Designing a nanobody against a Salmonella transcriptional regulator

The surface this nanobody covers is a largely hydrophobic patch of helices, edged with acidic side chains and nearby loops, on a putative transcriptional regulator from Salmonella enterica. All structures and binding outcomes here are model predictions rather than experimental observations.

Target sequence: MSEGFRNELEALAAPSREHRRLEAGVMKALLVQLCDGHYLSVAVMEILLGRKAQSIRQNYLKPMVDSKQLKLAFPNKPNSPKQGYTLS

Starting nanobody: DVQLVESGGGLVQPGGSLRLSCAASGDILRFLTVGWYRQAPGKQRELVATIDFLGIKNYADSVKGRFTISRDNAKNTVYLQMNSLRPEDTAVYYCNAVRRRNVGSKYDYWGQGTLVTVSS

The two are predicted to dock like this:
Amino acid sequence: MSEGFRNELEALAAPSREHRRLEAGVMKALLVQLCDGHYLSVAVMEILLGRKAQSIRQNYLKPMVDSKQLKLAFPNKPNSPKQGYTLS
Amino acid sequence: DVQLVESGGGLVQPGGSLRLSCAASGDILRFLTVGWYRQAPGKQRELVATIDFLGIKNYADSVKGRFTISRDNAKNTVYLQMNSLRPEDTAVYYCNAVRRRNVGSKYDYWGQGTLVTVSS
Repeated sequence: MSEGFRNELEALAAPSREHRRLEAGVMKALLVQLCDGHYLSVAVMEILLGRKAQSIRQNYLKPMVDSKQLKLAFPNKPNSPKQGYTLS
Repeated sequence: DVQLVESGGGLVQPGGSLRLSCAASGDILRFLTVGWYRQAPGKQRELVATIDFLGIKNYADSVKGRFTISRDNAKNTVYLQMNSLRPEDTAVYYCNAVRRRNVGSKYDYWGQGTLVTVSS
């Protein structure tokens, strides 16, 4: 991931890091923006959003994959440590 | 590609109301902003109202207090509620959506426009 791209994603995700709580709809909108056009790992999302990876997976990534809003880089290995998420 | 379809324009008397709709062919949350511009004959296209992906709204001074922008994410639709209409609101209203493309680049999508005529 390039430096400029990282900086854009960091700017987009700033509201999540600056506020202890955001509404679920706002978090979903952030994830849609962060995952548009590329794959992101949950490790990168944890840094960008300032939230624990398990919380991001449980509250957002799993429901969004289940509803087919997001798709996995490795759909046959859902628990892969190299897993990534993108918009479907 | 992305298609934006406006509806709800028409002829209305001063003081009347109209609601414009802009339906997107895809997930509306993929856009950084969605909004309305208008263009009267012989004038430049001007911003009316926007709503960003976080839900933050912005209005031109000329429409504050009279127009309300809103978004229904389930319907992938943005609305402009126009109240207390005046003859100077007469224009073609265009839906605009802005998507982040890559680092430092964005691109705009435009609808075909819907005519609003306010005549005494």

Residues are numbered sequentially along each chain, not by an antibody scheme. Initially, the binder's CDR1 loop lies by target Gln33, CDR2 covers target Leu12 and Pro15, and CDR3 reaches target Glu8 and Asp36. Each trial alters the working design, the best so far.

Trial 1. What do L32K in CDR1 and F53Y in CDR2 do together? Result: the calculation favors the pair. Binder Tyr53 keeps phenylalanine's contacts with target Leu12, Leu30 and Gln33, loses Ala29, and adds a hydrogen bond to the Leu12 backbone. Binder Lys32 rests against Leu12, which the old leucine only grazed. Either change could be responsible, and both enter the working design.

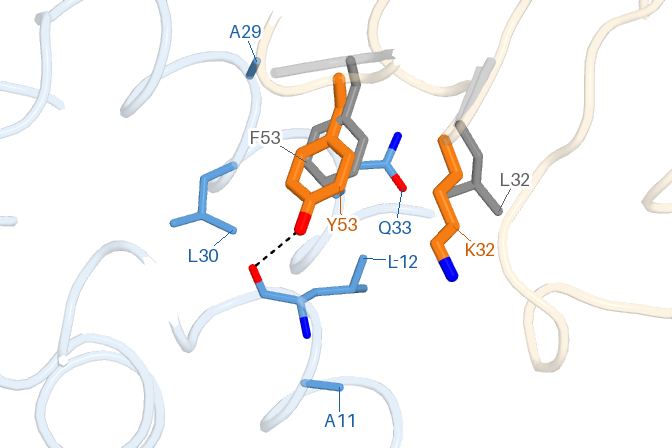
F53Y and L32K near target Leu12, Leu30 and Gln33, with old side chains gray, new ones orange and target residues blue. Dashes in these pictures mark polar contacts in a single prediction; a bond that most other predictions lack is treated as absent in the text.

Trial 2. How do R100V and V103R fare in CDR3? Result: binding is less likely, by the model. Binder Arg100 lay against target Glu8 and Leu12, formed a salt bridge with Glu8 and hydrogen-bonded to the Gln33 and Asp36 backbones. Valine, short and uncharged, loses those bonds. Binder Arg103 meets target Phe5 instead of Asp36, apparently without compensating. Neither change is kept.

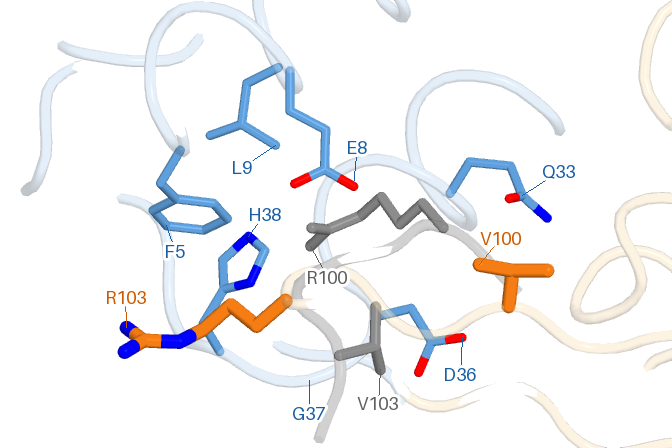
R100V and V103R with target Phe5, Glu8, Gln33 and Asp36.

Trial 3. What does I56T do in CDR2? Result: the calculation is essentially indifferent. Neither isoleucine nor the more polar threonine makes lasting contact with the target, which probably explains the tie. Ile56 stays.

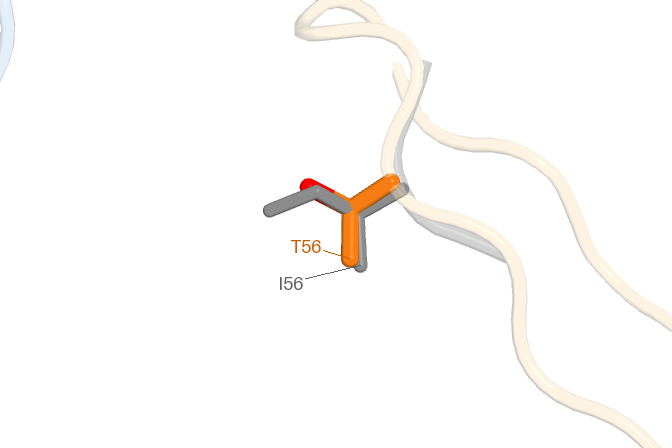
I56T, with no target residue near enough to draw.

Trial 4. What happens with R30G in CDR1 and R99H in CDR3? Result: the pair is strongly disfavored by the calculation. Both binder arginines formed salt bridges with target Asp36, which glycine and a mostly neutral histidine are poorly equipped to replace. The model cannot place this variant reliably, so that explanation is an inference. Both arginines remain.

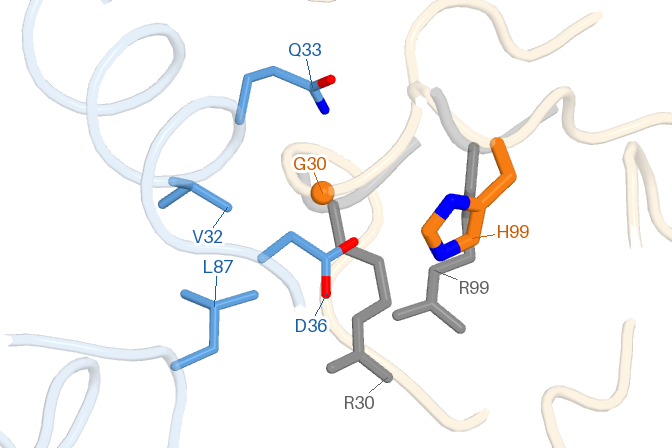
R30G and R99H laid onto the earlier design's pose, near target Gln33 and Asp36.

Trial 5. What is the effect of Y107R in CDR3? Result: it is computed to be unfavorable. Neither side chain steadily touches the target, yet binder Arg30, Leu54 and Asn102 lose their links to target Asp36, Pro15 and Glu8, respectively. Local contacts do not explain this; the tyrosine may support the loop's shape. It stays.

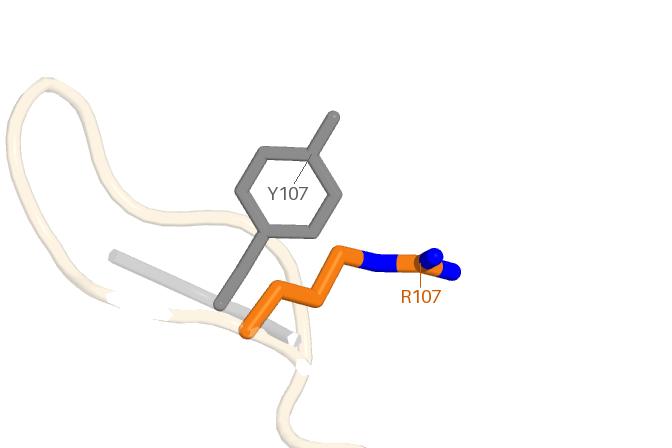
Y107R, with no target residue within drawing range.

Trial 6. How does CDR2 respond to Y53L and L54I? Result: by the model, the variant is much less likely to bind, and its placement is uncertain. Leucine lacks the ring and hydroxyl that binder Tyr53 offered target Leu12, while isoleucine reshapes the side chain facing target Pro15. The effects cannot be separated, and both changes are dropped.

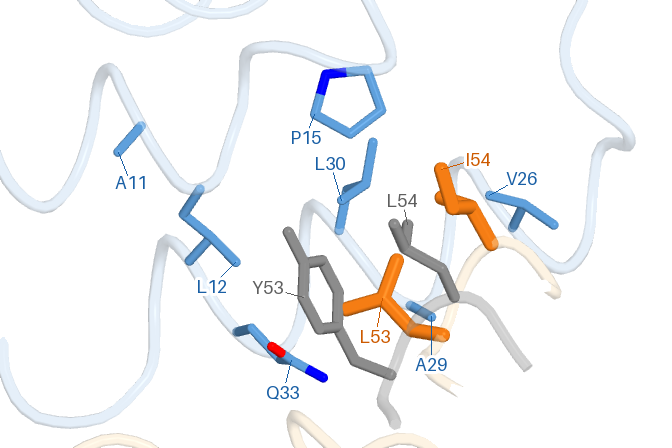
Y53L and L54I beside target Leu12, Pro15, Leu30 and Gln33.

Trial 7. What does N102L do in CDR3? Result: the calculation disfavors it. Binder Asn102 hydrogen-bonded to target Glu8 and, through its backbone, His38. Leucine instead nestles among target Phe5, Glu8, Leu9, Leu12 and His38, while binder Arg100 loses its packing against Glu8. The added bulk may crowd its neighbor, offsetting the hydrophobic contact. Leucine is not kept.

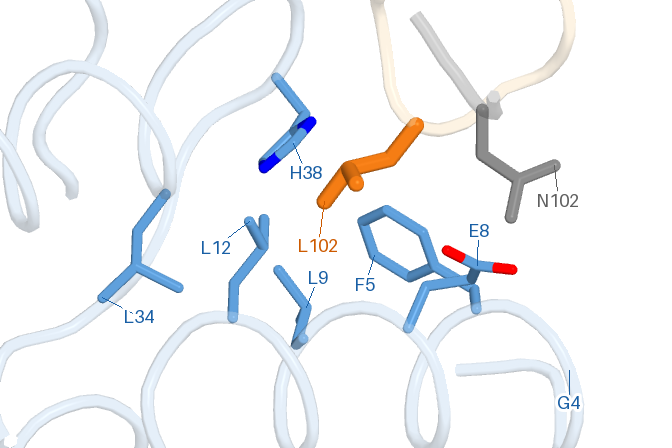
N102L among target Phe5, Glu8, Leu9, Leu12 and His38.

Trial 8. And N102G, at the same position? Result: this change is computed to be favorable. Binder Gly102 trades asparagine's bonds for a backbone-to-backbone hydrogen bond with target Asp36. Binder Arg101 gains a salt bridge to Asp36 as Arg30 loses its own, and binder Val103 reaches target Phe5. Leucine prompted the same exchange of salt bridges, so glycine's advantage may lie in its small size and flexible backbone. It joins the working design.

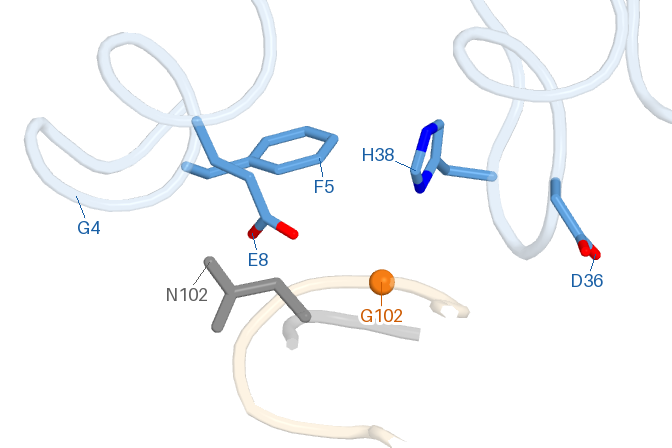
N102G near target Phe5, Glu8, Asp36 and His38.

Trial 9. What comes of Y53K in CDR2 with R100K in CDR3? Result: binding becomes far less likely, by the model, and no dependable arrangement emerges. Lysine at binder position 53 would bring charge to target Leu12 and Leu30. At 100 it keeps the charge but lacks arginine's broad hydrogen-bonding tip, suited to target Glu8 and the Gln33 backbone. Both changes are discarded.

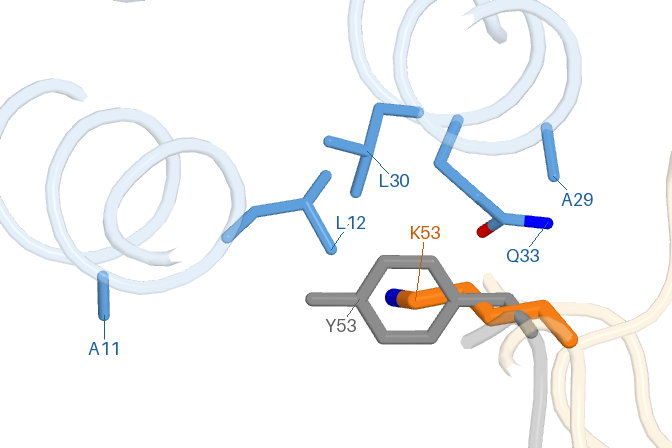
Y53K near target Leu12, Ala29, Leu30 and Gln33.

Trial 10. What does F31M do in CDR1? Result: it is disfavored by the calculation. Both side chains merely brush target Gln33. Binder Arg30 gains a hydrogen bond to the target Ser88 backbone, but binder Asp27 loses target Gln69 and Lys32 loses Leu12. The ring may help organize CDR1, and Phe31 is retained.

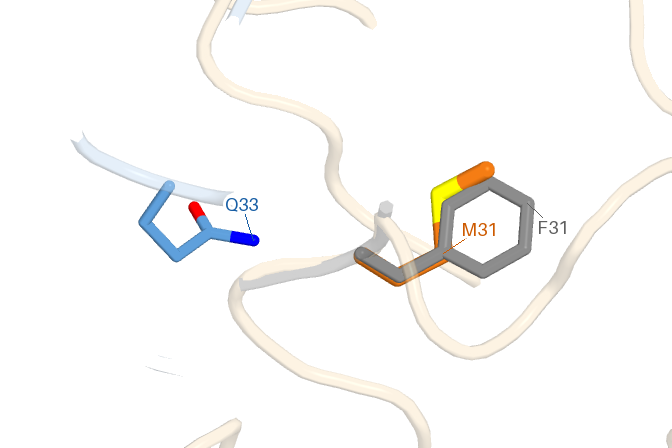
F31M beside target Gln33.

Trial 11. How do L29F in CDR1 and R100W in CDR3 fare? Result: the pair is computed to be highly unfavorable, with no trustworthy binding geometry. Binder Leu29 fitted against target Lys28, Ala29 and Val32, where a ring may be too bulky. Tryptophan cannot reproduce binder Arg100's salt bridge to target Glu8. Neither is adopted.

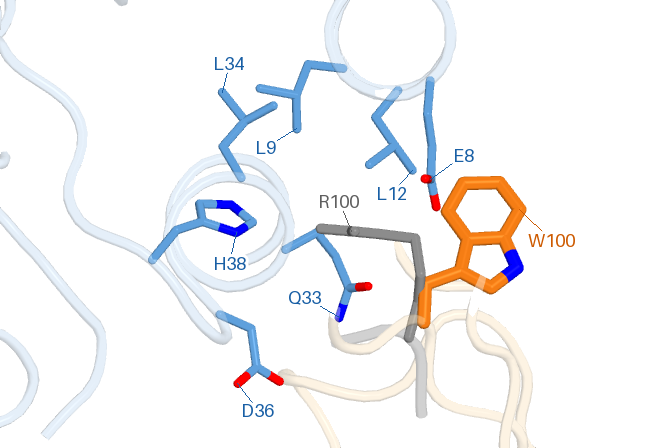
R100W laid onto the earlier design's pose, near target Glu8, Leu12 and Gln33.

Trial 12. What about L54V and G55L in CDR2? Result: the model makes this variant more likely to bind. Binder Val54 keeps leucine's contact with target Pro15 and adds Val26. Binder Leu55 also meets Val26, where glycine had no lasting contact. Covering more hydrophobic surface plausibly explains the gain, and both changes carry forward.

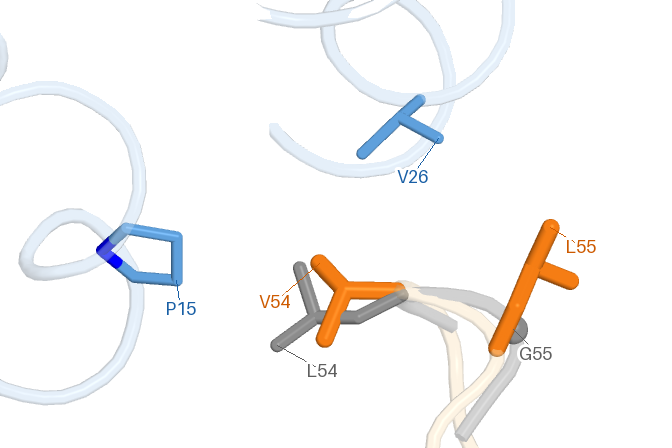
L54V and G55L with target Pro15 and Val26.

Trial 13. What is the effect of R101I in CDR3? Result: the calculation disfavors the swap. Binder Arg101 lay along target Asp36 and formed a salt bridge with it, whereas isoleucine only skims Asp36 and Gly37. This acidic loop appears to prefer a positive partner, so the arginine stays.

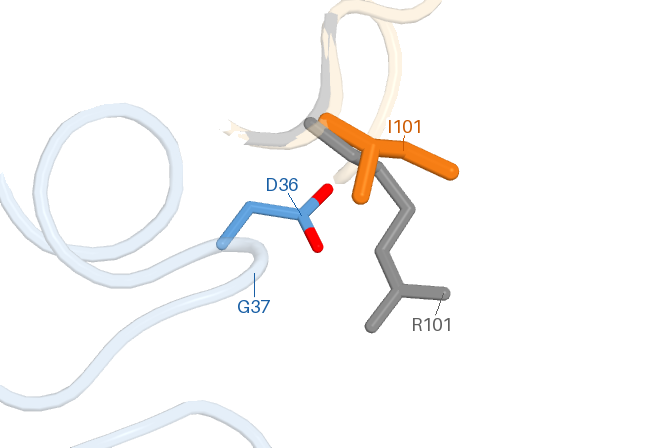
R101I near target Asp36 and Gly37.

Trial 14. What follows from F31S in CDR1 and R99S in CDR3? Result: the calculation strongly disfavors them and cannot settle on a reliable complex. The serines remove the binder's ring near target Gln33 and its Arg99 salt bridge to Asp36. Either loss could matter, and both changes are set aside.

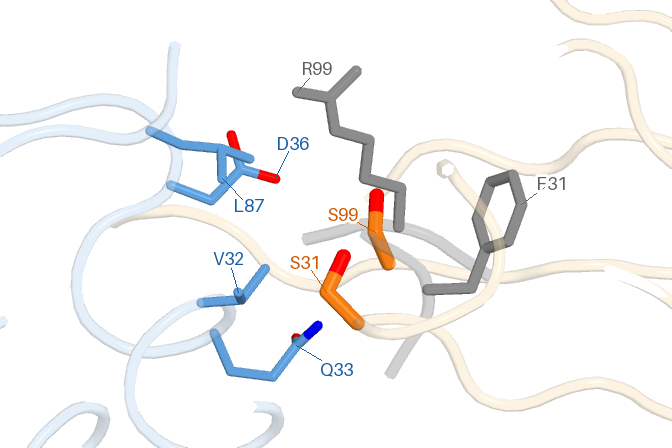
R99S and F31S laid onto the earlier design's pose, near target Gln33 and Asp36.

Trial 15. How does CDR3 take R99M with R100N? Result: the variant is less likely to bind, by the model. Binder Met99 scarcely reaches target Asp36, and Asn100 retains only a hydrogen bond to target Glu8. Binder Arg101 and Gly102 also let go of Asp36, though Arg30 regains its salt bridge there. Lost charge pairing is a plausible cause, and the working design is unchanged.

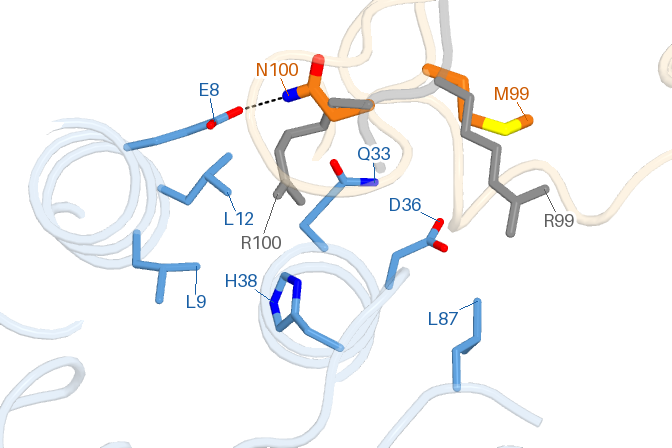
R100N and R99M with target Glu8, Leu12, Gln33 and Asp36.

Trial 16. What does R30I do in CDR1? Result: it is favored by the calculation. Binder Ile30 preserves the backbone hydrogen bond to target Gln33 but gives up arginine's contact with Leu87. Arg30 was no longer paired with target Asp36, so its charge may have been dispensable, though the contacts do not explain the gain. The change is kept.

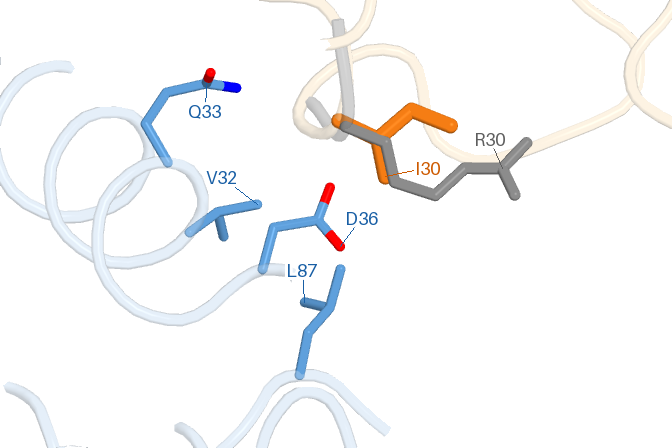
R30I near target Val32, Gln33, Asp36 and Leu87.

The best design carries R30I, L32K, F53Y, L54V, G55L and N102G. The calculation strongly favors it over the start and models its interface with confidence.

Final nanobody: DVQLVESGGGLVQPGGSLRLSCAASGDILIFKTVGWYRQAPGKQRELVATIDYVLIKNYADSVKGRFTISRDNAKNTVYLQMNSLRPEDTAVYYCNAVRRRGVGSKYDYWGQGTLVTVSS

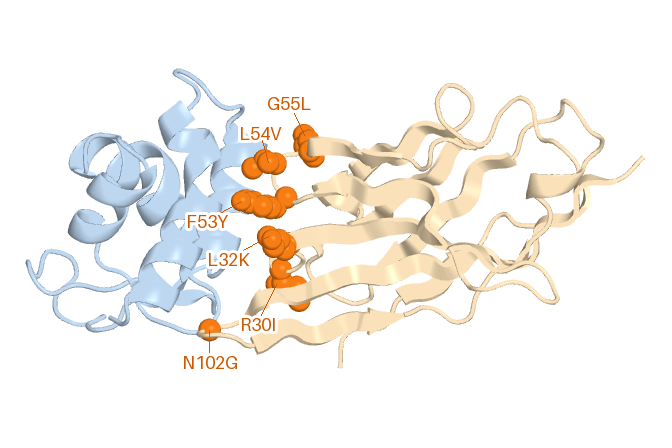
The final complex, with the target pale blue, the binder pale orange and side chains differing from the start as orange spheres.

What does this target want from a binder? On its hydrophobic helices, the predictions favor tyrosine at binder position 53 and lysine at 32 against target Leu12, plus valine and leucine at 54 and 55 over the Pro15 and Val26 patch. Each pair was introduced together, so credit is shared. Binder Leu29 covers target Ala29 and Val32, the backbone at 29 and 30 holds target Gln33, and binder Asp27 bonds to Gln69.

At the acidic edge, the predictions favor binder arginines: 99 and 101 for target Asp36, and 100 for Glu8, although only 101 was tested alone. A flexible glycine suits 102, and isoleucine suits 30 once CDR3 has taken over Asp36. The calculations argue against removing those CDR3 arginines, putting a bulky leucine at 102, or giving up the aromatic rings at 31, 53 and 107, even though Phe31 and Tyr107 make little or no direct contact.